Researcher: The target is a DUF1488 domain-containing protein from Stenotrophomonas: MSEEWIIQIQGYIRRGDARIAAEVCVSTPESVAGETEYRCRVRLSPFWGREVEIAGMDSQQAEKLATDFAKSIIGDELLEDEAGQRIQW

The starting design is an 89-residue minibinder: QDEEDEKLFEELIDAVAKFADASPKDREEYAKKAEKKAEELKKVTTSKRLKRKLAIIKYLFYQANYSKHSDAGKKQLKEFIEEFKKEKQ

In silico complex, binder last:
Amino acid sequence: MSEEWIIQIQGYIRRGDARIAAEVCVSTPESVAGETEYRCRVRLSPFWGREVEIAGMDSQQAEKLATDFAKSIIGDELLEDEAGQRIQW
Amino acid sequence: QDEEDEKLFEELIDAVAKFADASPKDREEYAKKAEKKAEELKKVTTSKRLKRKLAIIKYLFYQANYSKHSDAGKKQLKEFIEEFKKEKQ
């Protein structure tokens, strides 16, 4: 079974002369048995060291809140691809 | 400045912890206090580390404050509160 992502970015950030691998991933909202909320898992390496779950009352809200959260954590950092081109997301 | 920002963050964490433990009658009061502290810190902090911690707490607080069935949300909020308290020296 594959994980599904609404945002899946594998790229780099610059730190001095080096490039550091970076990951920005937001999962498709999932409901959990026994809960009424939808949850997105958010991975933001290396900006934060562990996955954060962001919940919403429906799929649309969960997506919006999780995406906004990811943007808040990343702020003005520039993500680049292997060729050094800016990744827009 | 950093010491004052850390103190404000500690006050925010305390307010959020009280919100999480409050009875339904008192919850709104602690939520208002938490929101006020978060806005105060947002206006003054320049530290990326504190901005990211603030973002995590705000989104988890929002999740816990507005969800009718947020047991998992409160659990994650409390886990991050403890994590942030342990980081304080």

Where do they meet?

Modeller: Binder helices 3 and 4 cover a hydrophobic patch formed by the target's Phe47, Trp48, Phe69 and Ile73. Around it, the binder's Lys48 and Arg52 pair with target Glu77, and its Glu79 and Glu83 with target Arg50. All structures and outcomes here are computed, with the predicted interface being scored and nothing measured.

Researcher: What does changing the binder's alanine 55 to isoleucine do?

Modeller: Predicted affinity increases greatly. In helix 3, Ala55 only grazes target Phe69, Ser72 and Ile73, whereas isoleucine rests against all three, probably filling spare hydrophobic space. Binder Arg49 also gains contact with target Trp48. This variant becomes the parent sequence, on which further replacements are made.

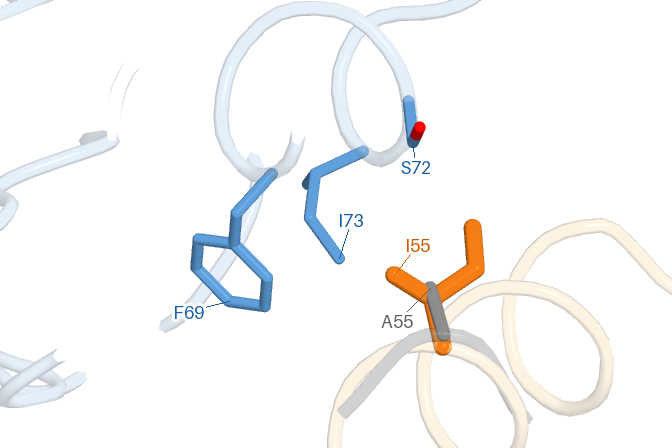
Alanine 55 to isoleucine, with the old side chain gray, the new one orange, and target Phe69, Ser72 and Ile73 blue. In every panel, a dashed line is a polar contact in that particular model; the text counts only contacts that most of the models share.

Researcher: What about phenylalanine 61 to leucine, tyrosine 66 to glutamine and lysine 74 to threonine?

Modeller: Together they are expected to help, and all are carried forward. None of these positions in helices 3 and 4 steadily touches the target, before or after. Binder Gln63 gains a hydrogen bond to the backbone of target Glu53, but some packing elsewhere is lost, so the contacts offer no clear explanation.

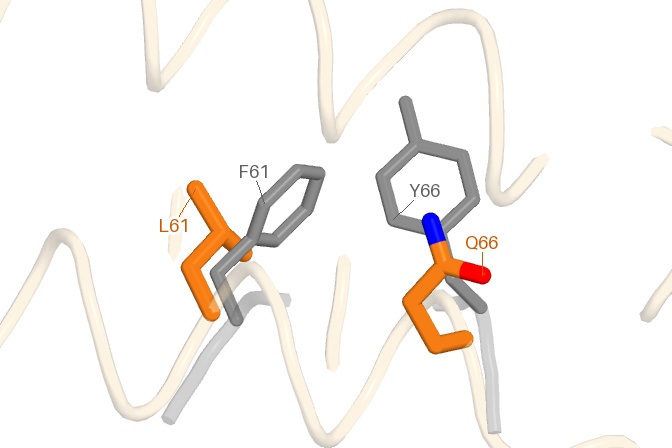
Tyrosine 66 to glutamine and phenylalanine 61 to leucine, with no target residue near enough to draw.

Researcher: And lysine 43 to glycine?

Modeller: Computed binding goes down sharply, so lysine stays. Neither residue makes a lasting target contact from helix 2. Glycine's flexibility may weaken that helix and shift the interface indirectly, where binder Gln63 loses its hydrogen bond to the backbone of target Ala55.

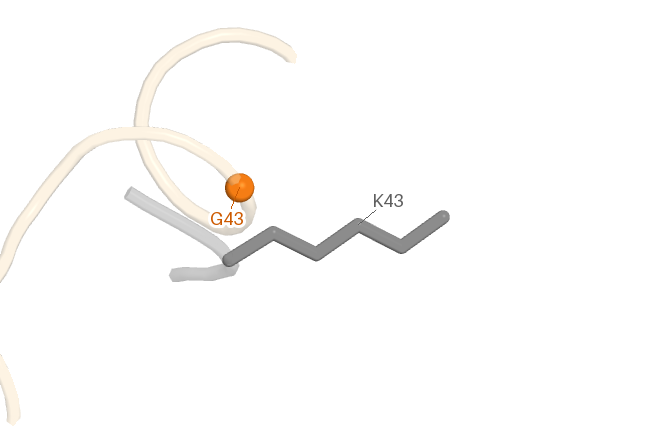
Lysine 43 to glycine, with no target residue within drawing range.

Researcher: How do arginine 52 to phenylalanine, tyrosine 59 to phenylalanine and histidine 69 to phenylalanine fare?

Modeller: The set is predicted to be very damaging and is dropped. No reliable binding arrangement emerges. In the parent sequence, Arg52 forms a salt bridge with target Glu77, Tyr59 hydrogen-bonds to the backbone of target Phe69, and loop residue His69 has no steady partner. Phenylalanine's side chain can make neither polar interaction, though the blame cannot be apportioned.

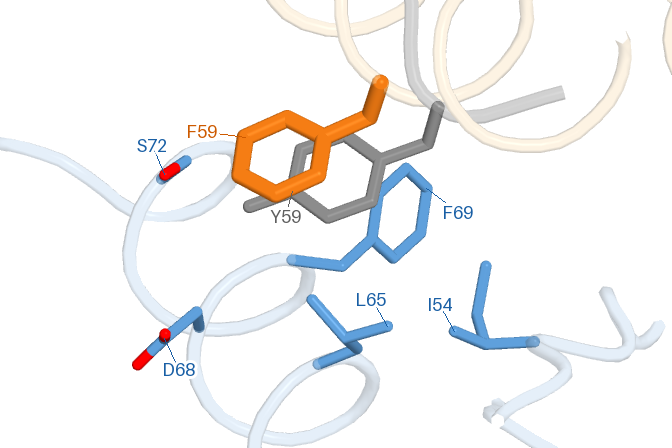
Tyrosine 59 to phenylalanine, beside target Leu65, Asp68 and Phe69.

Researcher: Take arginine 52 to histidine, serine 70 to asparagine and phenylalanine 84 to glutamine.

Modeller: That variant is far inferior by the score, and its placement is uncertain, so the parent sequence stands. Histidine may be too short to reach target Glu77, while glutamine removes the helix 4 ring lying against target Trp48. Binder Ser70, in a loop, only skims target Arg39.

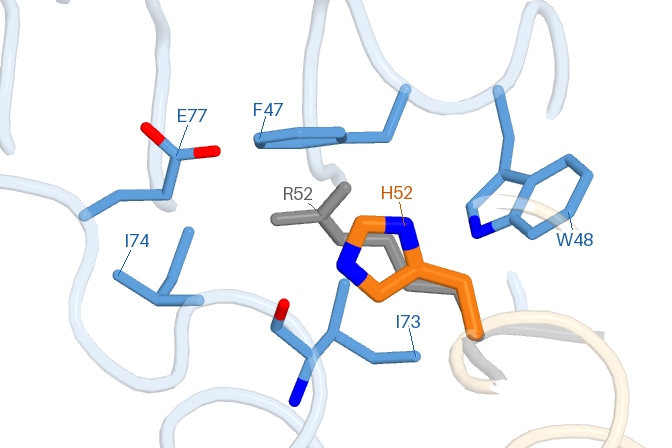
Arginine 52 to histidine, overlaid on the parent sequence's pose near target Phe47, Ile73 and Glu77.

Researcher: What happens with tyrosine 62 to phenylalanine?

Modeller: It is predicted to be tolerated, with no real gain, and is not kept. Neither ring holds a steady target contact from this helix 3 position, so the hydroxyl appears to matter little.

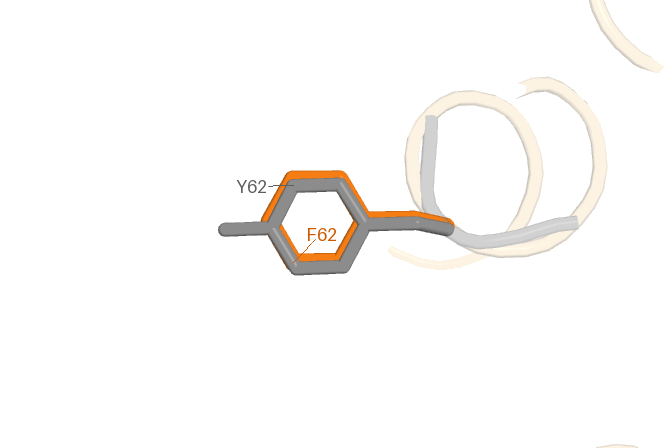
Tyrosine 62 to phenylalanine, with no target residue close enough to show.

Researcher: And isoleucine 56 to valine?

Modeller: Predicted affinity is essentially unchanged, and the parent sequence stays. Valine is one carbon smaller but still meets target Trp48 and Phe69 from helix 3, suggesting that either branched hydrophobic side chain fits.

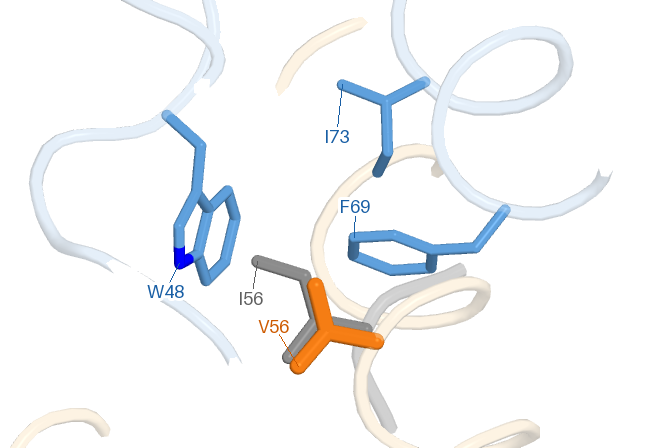
Isoleucine 56 to valine, facing target Trp48, Phe69 and Ile73.

Researcher: What about isoleucine 55 to tyrosine?

Modeller: This is expected to hurt badly and is rejected. Isoleucine nestles against target Phe69, Ser72 and Ile73, whereas tyrosine yields no dependable complex. Its long ring and polar tip may suit that space poorly.

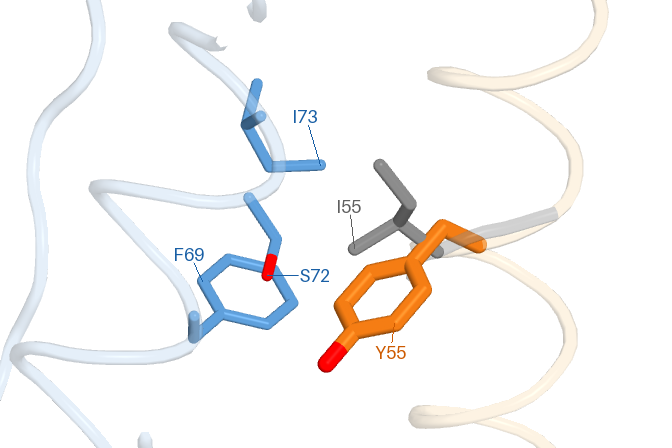
Isoleucine 55 to tyrosine, beside target Phe69, Ser72 and Ile73.

Researcher: Suppose we combine arginine 52 to tyrosine, isoleucine 55 to valine and phenylalanine 80 to lysine.

Modeller: Predicted affinity decreases steeply, and none is kept. With no trustworthy pose, the reasons are inferred from the old contacts. Tyrosine cannot form the salt bridge to target Glu77, valine offers less packing surface, and lysine puts a positive charge where helix 4 meets target Arg50 and Val52.

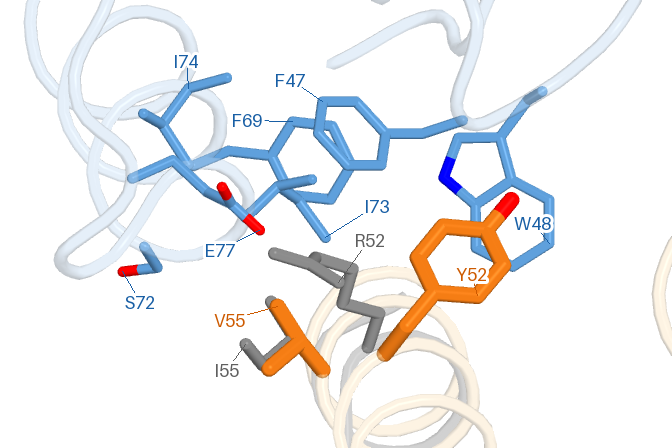
Arginine 52 to tyrosine and isoleucine 55 to valine, overlaid on the parent sequence's pose near target Phe69, Ile73 and Glu77.

Researcher: How about arginine 49 to lysine, isoleucine 56 to phenylalanine and glutamate 83 to lysine?

Modeller: They are predicted to be severely damaging and are discarded. The binder cannot be placed with confidence. Its Arg49 normally hydrogen-bonds to the backbone of target Phe47, which lysine may not reproduce. Phenylalanine could crowd target Trp48 and Phe69, and binder Lys83 could repel target Arg50.

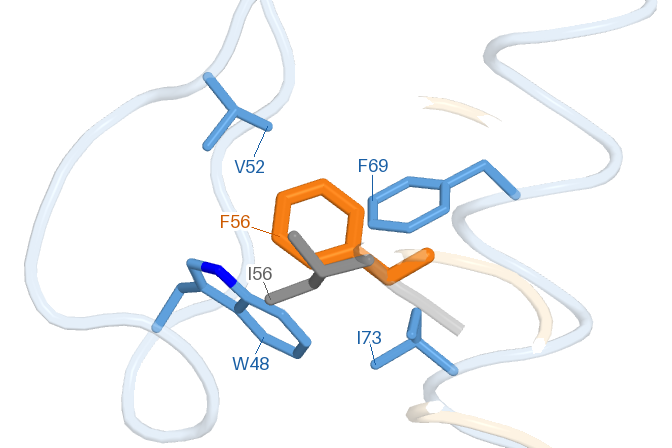
Isoleucine 56 to phenylalanine, among target Trp48, Val52, Phe69 and Ile73.

Researcher: And isoleucine 55 to valine, phenylalanine 80 to glutamate and glutamate 83 to tryptophan?

Modeller: Computed binding goes down, so the parent sequence remains. Valine keeps isoleucine's partners, glutamate trades packing against target Arg50 and Val52 for a salt bridge to Arg50, and tryptophan lies against target Trp48 and Arg50. These plausible contacts do not readily explain the decline.

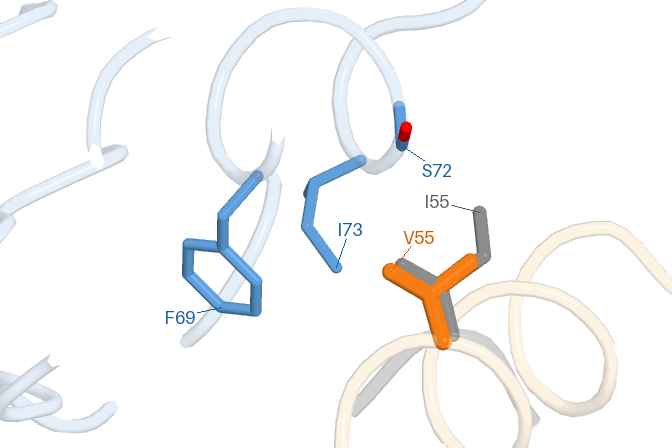
Isoleucine 55 to valine, next to target Phe69, Ser72 and Ile73.

Researcher: What does arginine 52 to tyrosine do alone?

Modeller: It is much inferior by the score, and arginine stays. Tyrosine still touches target Phe47 and Ile73, and hydrogen-bonds to target Arg15 and Glu77. However, the salt bridge to Glu77 and the hydrogen bond to the Ile73 backbone disappear. Those seem to outweigh any cost of having arginine near the target's positive Arg15.

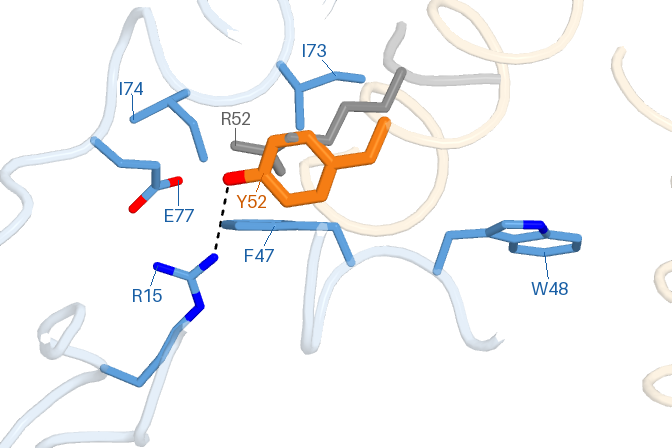
Arginine 52 to tyrosine, with target Arg15, Phe47, Ile73 and Glu77.

Researcher: Consider isoleucine 55 to phenylalanine, isoleucine 56 to asparagine and glutamate 79 to aspartate.

Modeller: Predicted affinity decreases greatly, no convincing complex forms, and the variant is set aside. Possible causes are extra bulk against target Phe69 and Ile73, a polar amide facing target Trp48, and a shorter reach for the salt bridge to target Arg50.

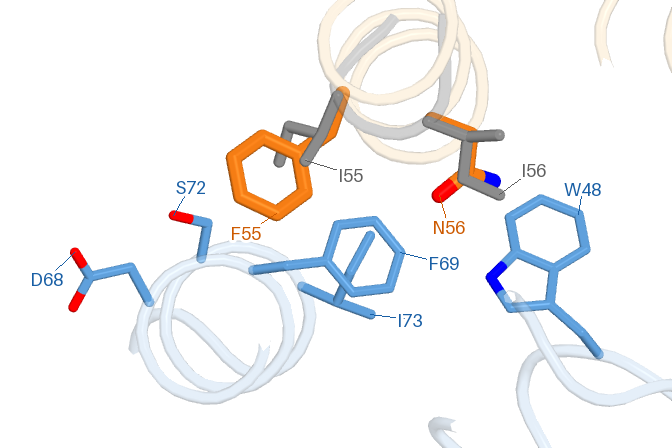
Isoleucine 56 to asparagine and isoleucine 55 to phenylalanine, overlaid on the parent sequence's pose near target Trp48, Phe69 and Ile73.

Researcher: What about glutamine 1 to methionine, isoleucine 56 to valine and glutamine 63 to glycine?

Modeller: This combination is predicted to be advantageous and becomes the parent sequence. Binder position 1 has no steady contact either way, and valine retains target Trp48 and Phe69. Glycine, in helix 3, gives up hydrogen bonds to the backbone of target Glu53 and Ala55, while binder Tyr59 exchanges target Ile54 for Leu65 and Asp68. Removing a side chain may let the helix settle differently. Valine alone was neutral, but the other replacements are not isolated, so neither can take the credit.

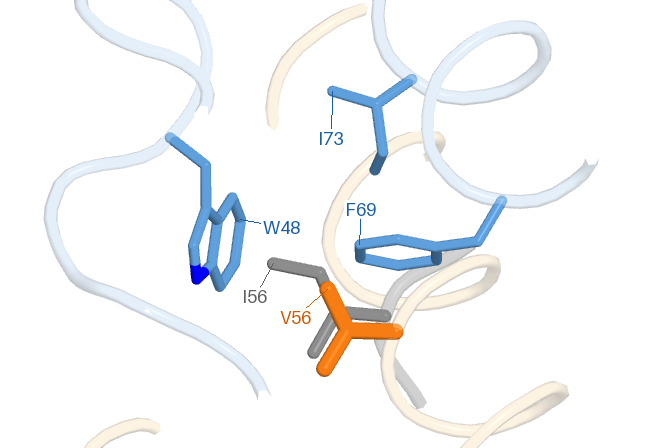
Isoleucine 56 to valine, beside target Trp48, Phe69 and Ile73.

Researcher: And tyrosine 62 to phenylalanine, serine 67 to leucine and phenylalanine 80 to leucine?

Modeller: Computed binding holds about level, so they are not adopted. Either ring at binder position 62 now touches target Leu65. Leucine in the loop at 67 sits against target Glu37 and Met57, which serine only brushes, but leucine at 80 loses most of the packing against target Trp48, Arg50 and Val52. Gain and loss may cancel.

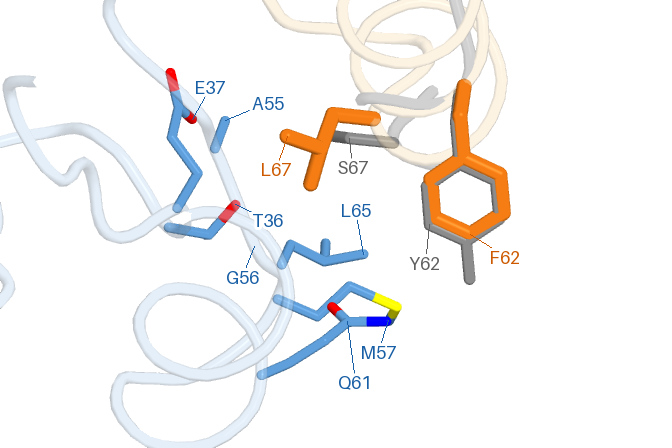
Serine 67 to leucine and tyrosine 62 to phenylalanine, near target Glu37, Met57 and Leu65.

Researcher: How do glutamine 66 to asparagine, glutamate 79 to aspartate and glutamate 83 to arginine compare?

Modeller: They are expected to hurt and are left out. In this parent sequence, Gln66 hydrogen-bonds to the target's Gln61 and Ala55 backbone and leans on its Met57. The shorter asparagine just grazes Met57. Aspartate loses a marginal contact with target Arg50, and arginine turns a salt bridge with that residue into a meeting of like charges.

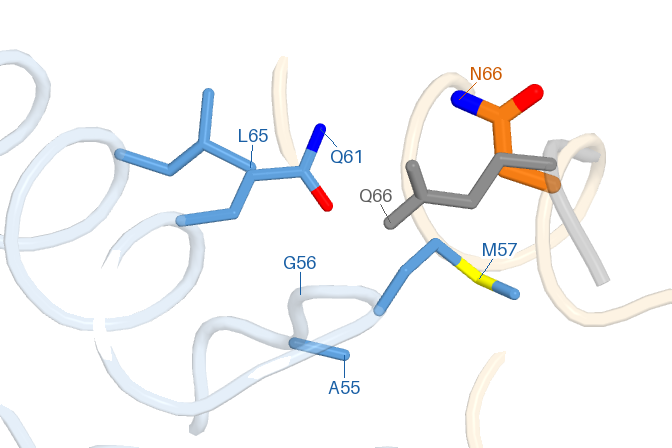
Glutamine 66 to asparagine, facing target Ala55, Met57 and Gln61.

Researcher: What of lysine 53 to phenylalanine, isoleucine 55 to phenylalanine and serine 67 to histidine?

Modeller: Computed binding goes down a long way, and nothing is carried forward. Binder position 53 loses target Trp48, although His67 gains a hydrogen bond to target Glu37. Binder Phe55 keeps isoleucine's partners, but the binder's Arg52 and Gln66 lose their hydrogen bonds to the target backbone, perhaps because helix 3 is displaced.

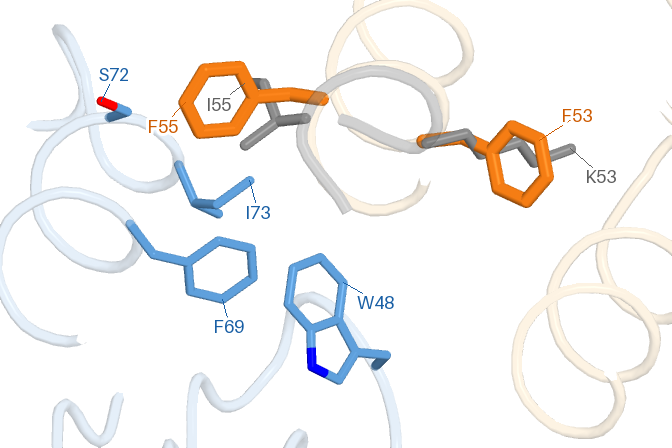
Isoleucine 55 to phenylalanine and lysine 53 to phenylalanine, with target Trp48, Phe69, Ser72 and Ile73.

Researcher: And valine 56 to arginine, tyrosine 59 to methionine and glycine 73 to aspartate?

Modeller: The variant is predicted to be highly damaging and is dropped. Its pose is unresolved, but arginine would bring charge against target Trp48 and Phe69, and methionine removes the ring covering target Leu65, Asp68 and Phe69. Binder Gly73 scarcely reaches target Arg39, leaving aspartate's role unclear.

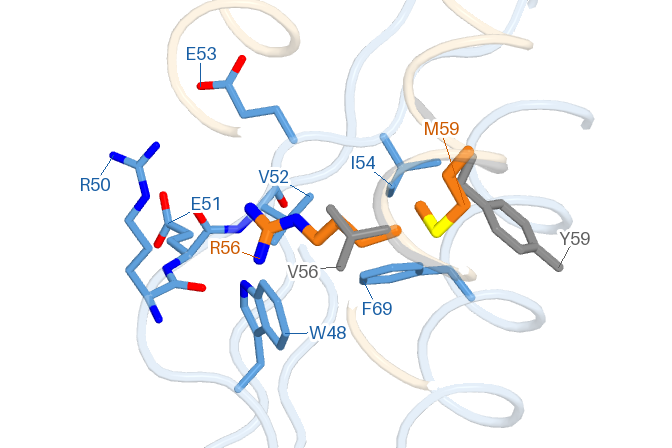
Tyrosine 59 to methionine and valine 56 to arginine, overlaid on the parent sequence's pose near target Trp48, Ile54 and Phe69.

Researcher: What does tyrosine 59 to asparagine do?

Modeller: Predicted affinity decreases sharply, so tyrosine stays. Its ring spans target Leu65, Asp68 and Phe69, while asparagine reaches only Phe69. The small polar side chain probably covers too little of that target helix.

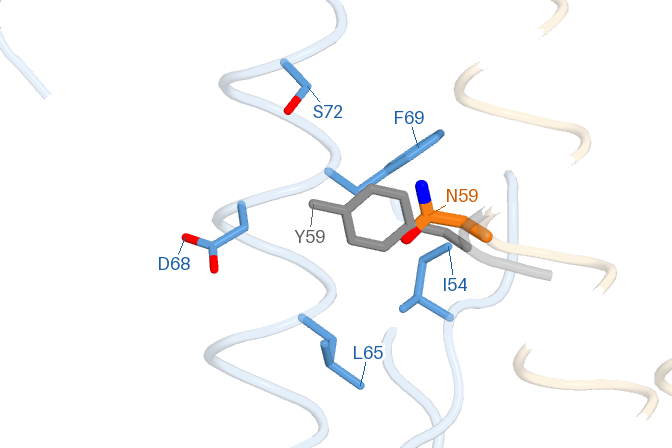
Tyrosine 59 to asparagine, beside target Leu65, Asp68 and Phe69.

Researcher: Which design comes out best overall?

Modeller: This one, far superior to the start by the score: MDEEDEKLFEELIDAVAKFADASPKDREEYAKKAEKKAEELKKVTTSKRLKRKLIVIKYLLYGANQSKHSDAGTKQLKEFIEEFKKEKQ

It carries glutamine 1 to methionine, alanine 55 to isoleucine, isoleucine 56 to valine, phenylalanine 61 to leucine, glutamine 63 to glycine, tyrosine 66 to glutamine and lysine 74 to threonine. Its interface is predicted with confidence.

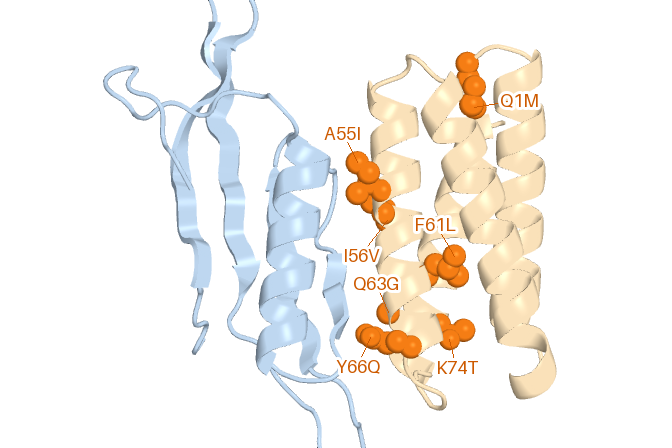
The final complex, with the target pale blue, the binder pale orange and side chains that differ from the start as orange spheres.

Researcher: So what does this target want from a binder?

Modeller: The predictions favor a helix 3 that fits closely over the target's Trp48, Phe69 and Ile73. Single replacements support isoleucine at binder position 55, valine or isoleucine at 56, tyrosine's broad ring at 59, and arginine at 52 to engage target Glu77 and the Ile73 backbone. With less direct evidence, the predictions also favor glutamine at 66 for hydrogen bonding, phenylalanines at 80 and 84 against target Trp48, and glutamate at 83 opposite target Arg50.

They disfavor losing the binder's Arg52, alanine or tyrosine at 55, asparagine at 59, and glycine at 43, even though that position lies off the interface. Judging only from combined replacements, it also seems best to avoid phenylalanine at 55, bulky or polar residues at 56, and positive charges facing target Arg50.